# Side-chain swaps in a minibinder for a STAS/SEC14 domain protein

The target is a STAS/SEC14 domain-containing protein from Erythrobacter, or possibly one domain of it. Its site combines hydrophobic and charged side chains from the N-terminus, surface loops and neighboring helices.

Target sequence: MIVIAPSHSVVLYEELAEVHFSISGFWDLEGMTAFLGKLDATSLPLVKARRPIVVFGDFTDFVPQDRATGDAIRAQLLNAQKFGLRRVSIIGASALVKMQYRRLSDGIEVQFFDDKITALSWLREVRL

Starting binder, 79 residues: DRELFNQLIRVALAFDDPDDILAFARWVNERILANIRRIIRRAGGRLSEETRRRIRAALAFMRRFQRAIREIVRERRRQ

Predicted structure:
Amino acid sequence: MIVIAPSHSVVLYEELAEVHFSISGFWDLEGMTAFLGKLDATSLPLVKARRPIVVFGDFTDFVPQDRATGDAIRAQLLNAQKFGLRRVSIIGASALVKMQYRRLSDGIEVQFFDDKITALSWLREVRL
Amino acid sequence: DRELFNQLIRVALAFDDPDDILAFARWVNERILANIRRIIRRAGGRLSEETRRRIRAALAFMRRFQRAIREIVRERRRQ
């Protein structure tokens, strides 16, 4: 088996209006839908406070996803943009994941970085 | 195993550009080969019949996947 079991984490930094998540592995639509729901639920305090939201993603060991799962990711991103998402910064993405995610995130301000410090600095520029 | 194969095919089909499909297929093949090398390394110098069967199955999976990918790429290039 070409192993990568799905795993994730989601953390809200409410004072910073930031959501940090990590995601890895292959996902089916049911699992991805649950993860995206957790991401939305974690962001809810910021949405209710009408705060602009920035998101940091760690894509270490994340792999390309099938079309149905990718469509769910895009739908979630578009909805998040509607409710205040301003920027997404990402580390750890492979070339194939970058290519796929750029397509899924078309029209949303997303950038890829080599390290977390630079990724967070860029996210925080939105407040300037 | 058949579910994994079908999932990998669905992921390959999520790319439009044949070169990206081929890049994904190379990634899959490299992961399978890396896993086989790890299995052999853990066995030391002597492979049980069960371990040999696992390796043969992984190689057969890889060959099937490569054939399917070549057909997908051929079809995409006609369009």

All structures and binding effects here are computed by a model, and none is measured. The binder initially meets the target mainly through its first two helices and the loop between them. Every swap is in the binder, and each trial is compared with the parent, the best design so far.

Trial 1. What happens with isoleucine in place of Leu8, in the first helix, and tyrosine in place of Phe15, in the loop? Prediction: Binding is far weaker. In the parent, Leu8 rests against target Ile2 and Phe26, and Phe15 against target Pro64 and Leu96. The variant cannot be placed reliably. Altered branching or an added hydroxyl may fit these hydrophobic surfaces poorly.

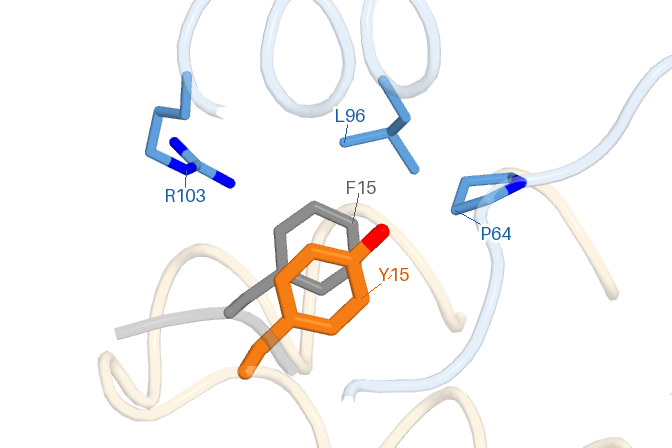
Tyrosine in place of Phe15 near target Pro64, Leu96 and Arg103, with old side chains gray, new ones orange and target residues blue. Throughout, dashed lines are the polar contacts of just the one model drawn; some don't hold up in repeat predictions, and the text doesn't count them.

Trial 2. How does the binder fare with threonine in place of Val11, glutamate in place of Ala14 and leucine in place of Phe15? Prediction: It scores far below the parent, with no dependable bound arrangement. First-helix Val11 lies along target Pro64, Gln65 and Asp66, while Ala14 touches target Asp66 and Arg67. Threonine adds polarity, glutamate may be repelled by the aspartate, and leucine removes the loop's aromatic ring. Any could contribute.

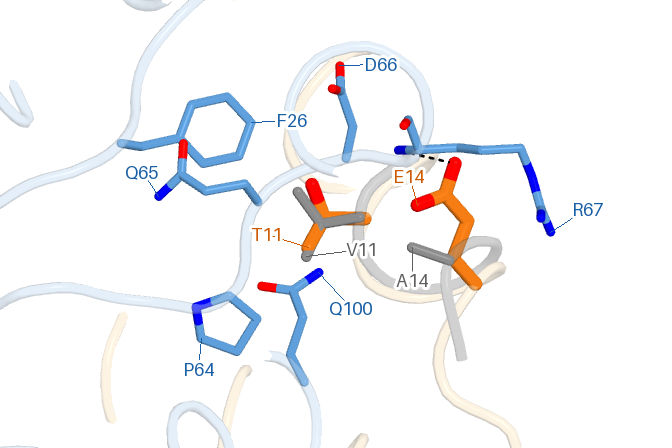
Glutamate in place of Ala14 and threonine in place of Val11, with target Phe26, Pro64, Asp66 and Arg67.

Trial 3. What follows from proline in place of Leu4, arginine in place of Gln7, methionine in place of Leu13 and, in the second helix, glutamine in place of Arg31? Prediction: Binding is stronger, and this becomes the parent. Position 4 gives up a faint touch on target Met1. Arg7 still meets target Phe26, and Met13 keeps the backbone hydrogen bond to target Arg67. Gln31 retains target Ile2 but not Ile4. Binder Val11 now also reaches target Phe26, which may help, though no swap can be credited alone.

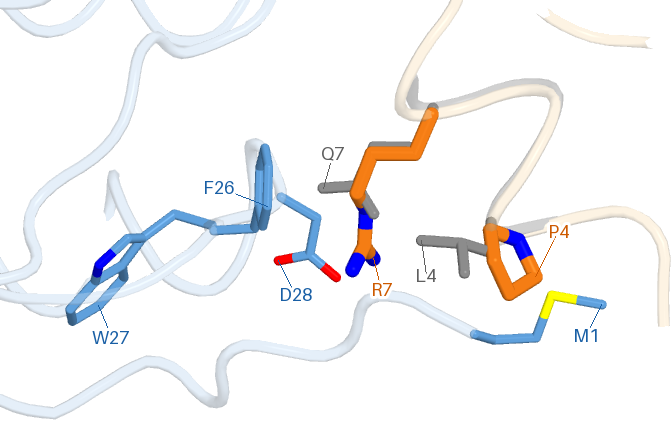
Arginine in place of Gln7 and proline in place of Leu4, with target Met1, Phe26, Trp27 and Asp28.

Trial 4. What is the effect of leucine in place of Arg7, phenylalanine in place of Leu8 and methionine in place of Phe24? Prediction: The score falls far below the parent's. Arg7 and Leu8 both lean on target Phe26, and second-helix Phe24 covers target Pro64 and Leu96. The variant's position is uncertain. All the replacements are hydrophobic, which suggests that shape matters as well as oiliness.

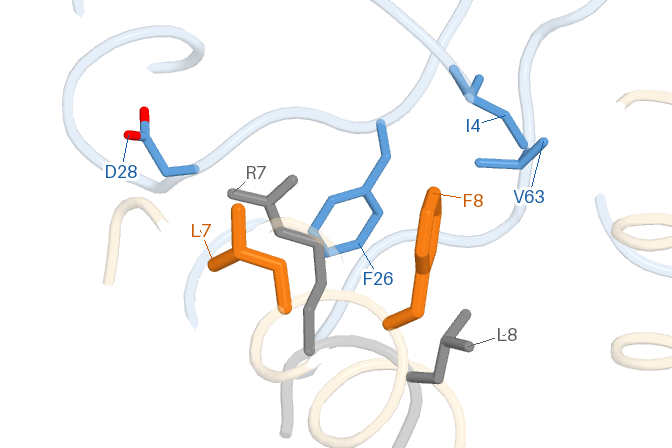
Leucine in place of Arg7 and phenylalanine in place of Leu8, with target Ile4, Phe26, Asp28 and Val63.

Trial 5. What about phenylalanine in place of both Leu8 and Met13? Prediction: Binding is much weaker. Phe8 still meets target Phe26, and Phe13 keeps the backbone bond to target Arg67. Binder Ala14 loses its own bond to that arginine, Asn35 replaces Gln31 against target Ile2, and Arg10 gains packing with target Asp66. These modest shifts do not explain so large a drop.

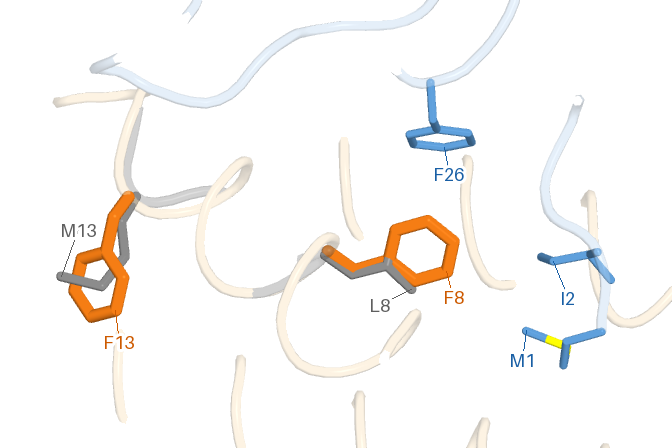
Phenylalanine in place of Leu8 and Met13, with target Met1, Ile2 and Phe26.

Trial 6. How do serine in place of Asp20, tyrosine in place of Phe24, leucine in place of Val28 and tyrosine in place of Phe61 perform together? Prediction: They score far below the parent. Tyr24 preserves contact with target Pro64 and Leu96, and Leu28 with target Ile2. However, Ser20 only grazes target Met99, and third-helix Tyr61 only grazes target Met1, where their predecessors sat firmly. Binder Phe15 gains target Met99, but Leu8 and Trp27 both leave target Phe26. Uncovering that ring may be costly.

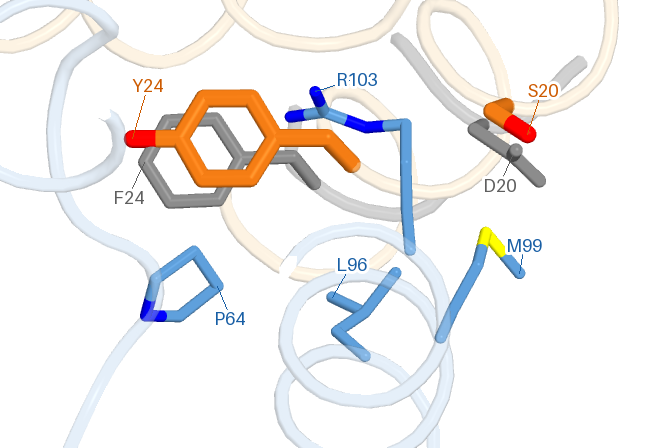
Tyrosine in place of Phe24 and serine in place of Asp20, with target Pro64, Leu96, Met99 and Arg103.

Trial 7. What results from tyrosine in place of Leu8, glutamate in place of Ala14, leucine in place of Gln31 and aspartate in place of Asn35? Prediction: Binding weakens sharply, and no clear docking emerges. In the parent, these positions meet, respectively, target Phe26, Asp66 and Arg67, Ile2, and, faintly, Met1. As in trial 2, glutamate may be too large or too negative beside target Asp66, but the other swaps cloud the cause.

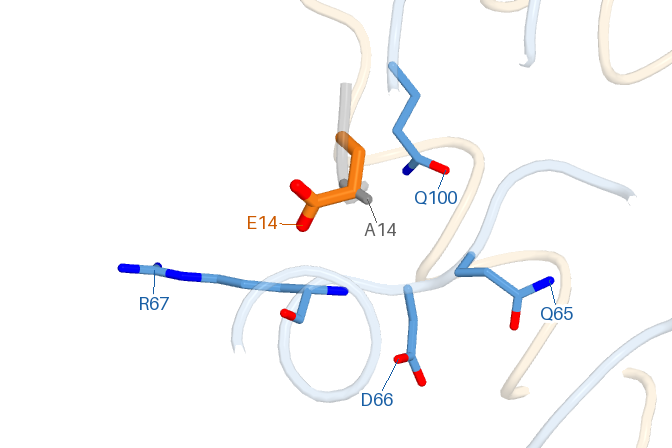
Glutamate in place of Ala14, with target Gln65, Asp66, Arg67 and Gln100.

Trial 8. What comes of lysine in place of Phe15, serine in place of both Asp20 and Phe24, and proline in place of Trp27? Prediction: The design scores far lower and has no trustworthy placement. The parent's Trp27 spans target Ile4, Phe26, Val63 and Leu96, both phenylalanines touch target Pro64, and Asp20 meets target Met99. Removing the rings probably strips away much of the hydrophobic interface, and proline may disrupt the second helix.

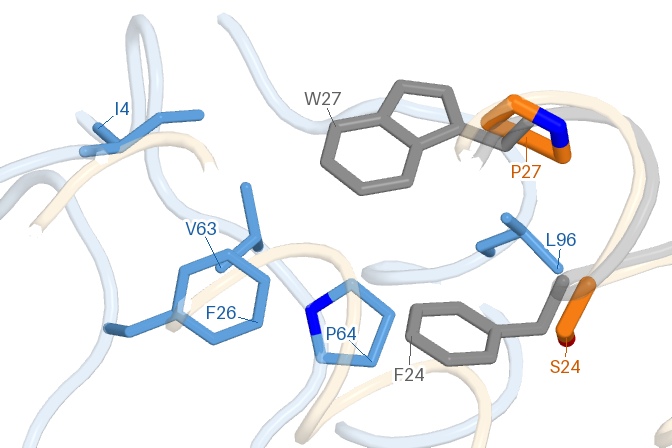
Proline in place of Trp27 and serine in place of Phe24, overlaid on the parent's pose, with target Phe26, Val63, Pro64 and Leu96.

Trial 9. Where does the design stand with histidine in place of Arg7, leucine in place of Ala14, asparagine in place of Phe15 and isoleucine in place of Val28? Prediction: It scores far below the parent. The former contacts, with target Phe26, Asp66 and Arg67, Pro64, and Ile2 respectively, give way to an unresolved arrangement. Leucine may crowd the space alanine occupies, while polar asparagine is a poor substitute for a ring against proline.

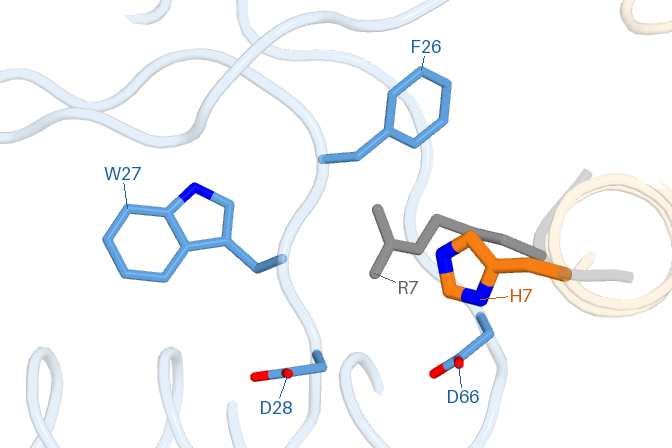
Histidine in place of Arg7, overlaid on the parent's pose, with target Phe26, Trp27, Asp28 and Asp66.

Trial 10. What do phenylalanine in place of Val11 and tyrosine in place of Phe61 do? Prediction: They make binding far weaker. Val11 nestles among target Phe26, Pro64, Gln65 and Asp66, and Phe61 touches target Met1. The model cannot seat the variant with confidence. Valine's niche may be too tight for a ring, although Tyr61 also appears in unsuccessful trial 6.

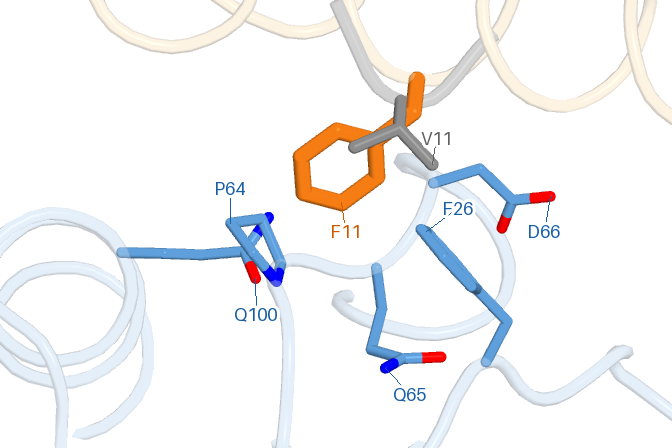
Phenylalanine in place of Val11, overlaid on the parent's pose, with target Phe26, Pro64, Gln65 and Asp66.

Trial 11. And methionine in place of Val11, with threonine in place of Ile32? Prediction: Binding is again much weaker, with docking in doubt. Methionine is flexible but may still overfill valine's niche. Second-helix Ile32 lies against target Ile2, a hydrophobic partner that polar threonine probably suits less well.

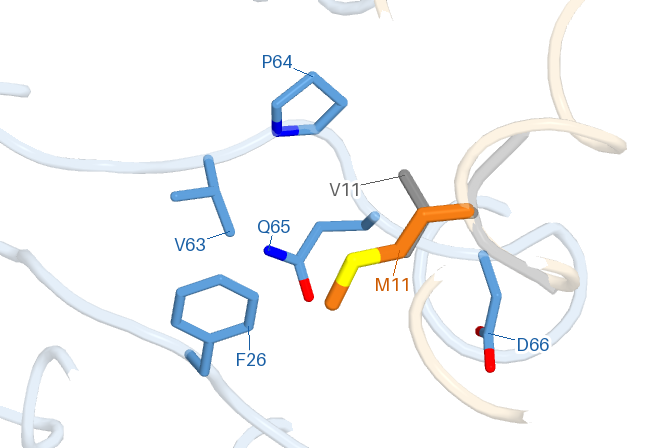
Methionine in place of Val11, with target Phe26, Val63, Pro64, Gln65 and Asp66.

Trial 12. What happens with serine in place of Arg7, Arg10 and Ile32, and histidine in place of Phe61? Prediction: The variant scores far below the parent and finds no convincing position. Serine cannot reproduce the salt bridge from first-helix Arg10 to target Asp66. The other swaps offer less hydrophobic surface to target Phe26, Ile2 and Met1, so the losses may add up.

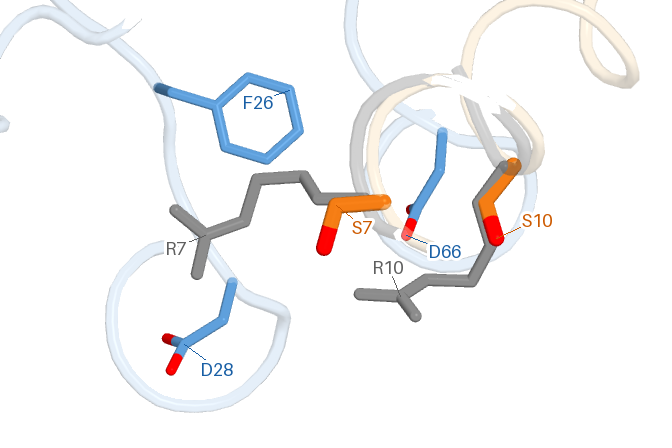
Serine in place of Arg7 and Arg10, with target Phe26, Asp28 and Asp66.

Trial 13. What is the result of tyrosine in place of Arg7, glutamate in place of Arg10, leucine in place of Val11 and tryptophan in place of Phe61? Prediction: Binding is far weaker, and the complex is ill defined. Glutamate puts a like charge where Arg10 pairs with target Asp66. Leucine enlarges the closely surrounded position 11, while new rings may crowd target Phe26 and Met1. Repulsion and bulk are both plausible causes.

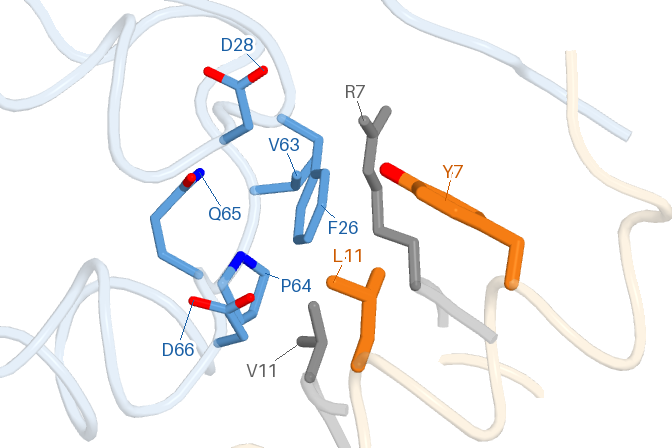
Leucine in place of Val11 and tyrosine in place of Arg7, with target Phe26, Asp28, Pro64 and Asp66.

Trial 14. How does the design respond to phenylalanine in place of Met13 and glycine in place of Ala23? Prediction: Its score drops steeply, leaving no reliable placement. Met13 binds target Arg67 through its backbone, and Ala23 merely brushes target Leu96, so these contacts explain little. Glycine may loosen the second helix, and Phe13 also accompanies the decline in trial 5.

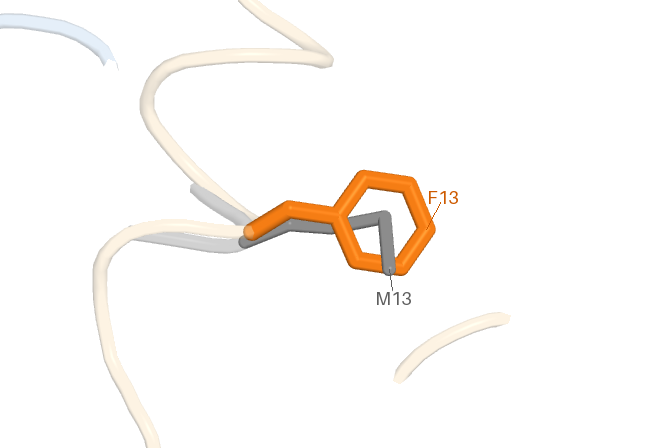
Phenylalanine in place of Met13, with no target residue near enough to draw.

Trial 15. What follows from methionine in place of Arg7, leucine in place of Met13 and glutamate in place of Asp20? Prediction: Binding is stronger, making this the new parent. Met7 keeps target Phe26 and adds target Val3. Leu13 maintains the backbone bond to target Arg67, though binder Ala14 loses its own. Glu20 stays against target Met99 and, being longer than aspartate, reaches a salt bridge with target Arg103. Either new contact could account for the gain.

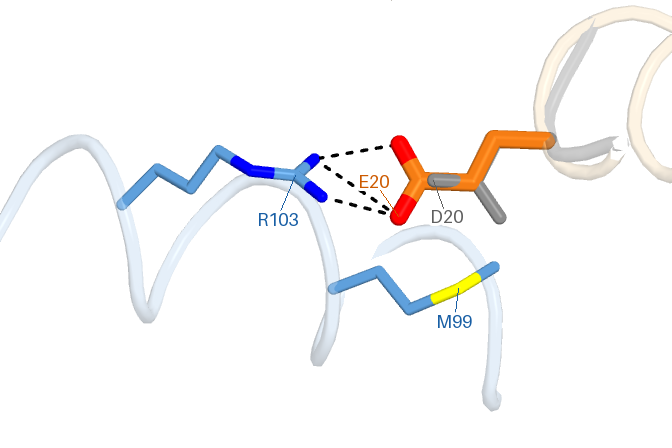
Glutamate in place of Asp20, with target Met99 and Arg103.

Trial 16. What about isoleucine in place of Leu13, threonine in place of Ala14, glutamate in place of Asp16 and valine in place of Ile32? Prediction: The design scores far below the parent. Thr14 keeps alanine's contacts and adds a hydrogen bond to target Gln100, Val32 retains target Ile2, and binder Phe15 gains target Leu96. However, position 13 loses its backbone bond to target Arg67, and loop position 16 loses its salt bridge to the same residue. Releasing this arginine probably outweighs the additions.

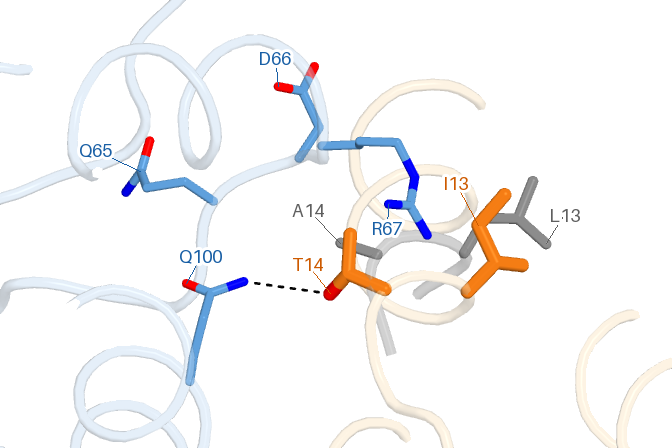
Threonine in place of Ala14 and isoleucine in place of Leu13, with target Gln65, Asp66, Arg67 and Gln100.

Trial 17. What is the effect of valine in place of Met7 and methionine in place of Ala23? Prediction: The design scores above the parent and is carried forward. Val7 gives up target Val3 but holds target Phe26. Where alanine only skims target Leu96, Met23 settles against both target Leu96 and Met99. Fuller coverage of this hydrophobic surface is a likely reason, though the swaps are not tested separately.

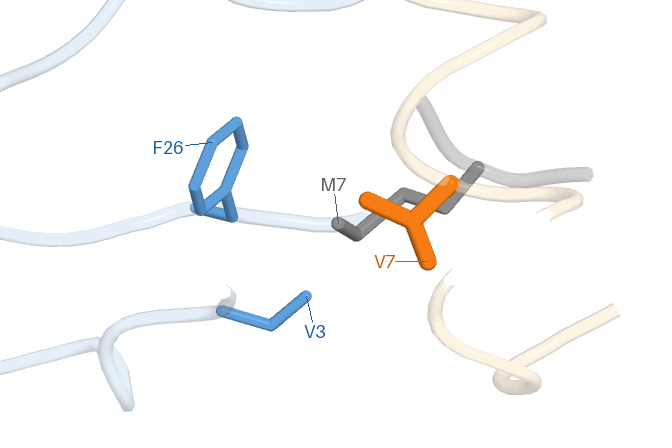
Valine in place of Met7, with target Val3 and Phe26.

The best design comes from trial 17 and builds on trials 3 and 15. It differs from the start at Pro4, Val7, Glu20, Met23 and Gln31. Its predicted binding is far stronger than the start's, and its interface is modelled with confidence.

Final sequence: DREPFNVLIRVALAFDDPDEILMFARWVNEQILANIRRIIRRAGGRLSEETRRRIRAALAFMRRFQRAIREIVRERRRQ

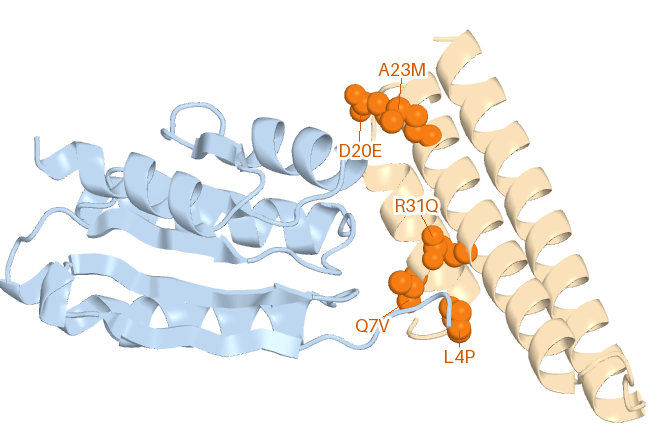
The final complex, with the target pale blue, the binder pale orange and side chains that differ from the start as orange spheres.

The predictions favor close hydrophobic coverage of target Phe26, Pro64 and Leu96, supplied by binder Leu8, a compact Val11, and the aromatic Phe15, Phe24 and Trp27. Met23 extends this surface to target Met99, while Ile32 and Phe61 meet target Ile2. Position 7 accepts several kinds of side chain against target Phe26.

Among polar contacts, they favor binder Arg10 against target Asp66, Asp16 and the position 13 backbone against target Arg67, and Glu20 reaching target Arg103. Leucine or methionine suits position 13, and small alanine suits position 14. Binder Arg76 remains near target Arg67, a possible repulsion that no trial tests.

The predictions disfavor rings at binder positions 8 and 13, extra bulk at 11 and 14, replacement of the central aromatics, and acids facing target Asp66. Because every trial combines swaps, these preferences are inferred from groups of changes.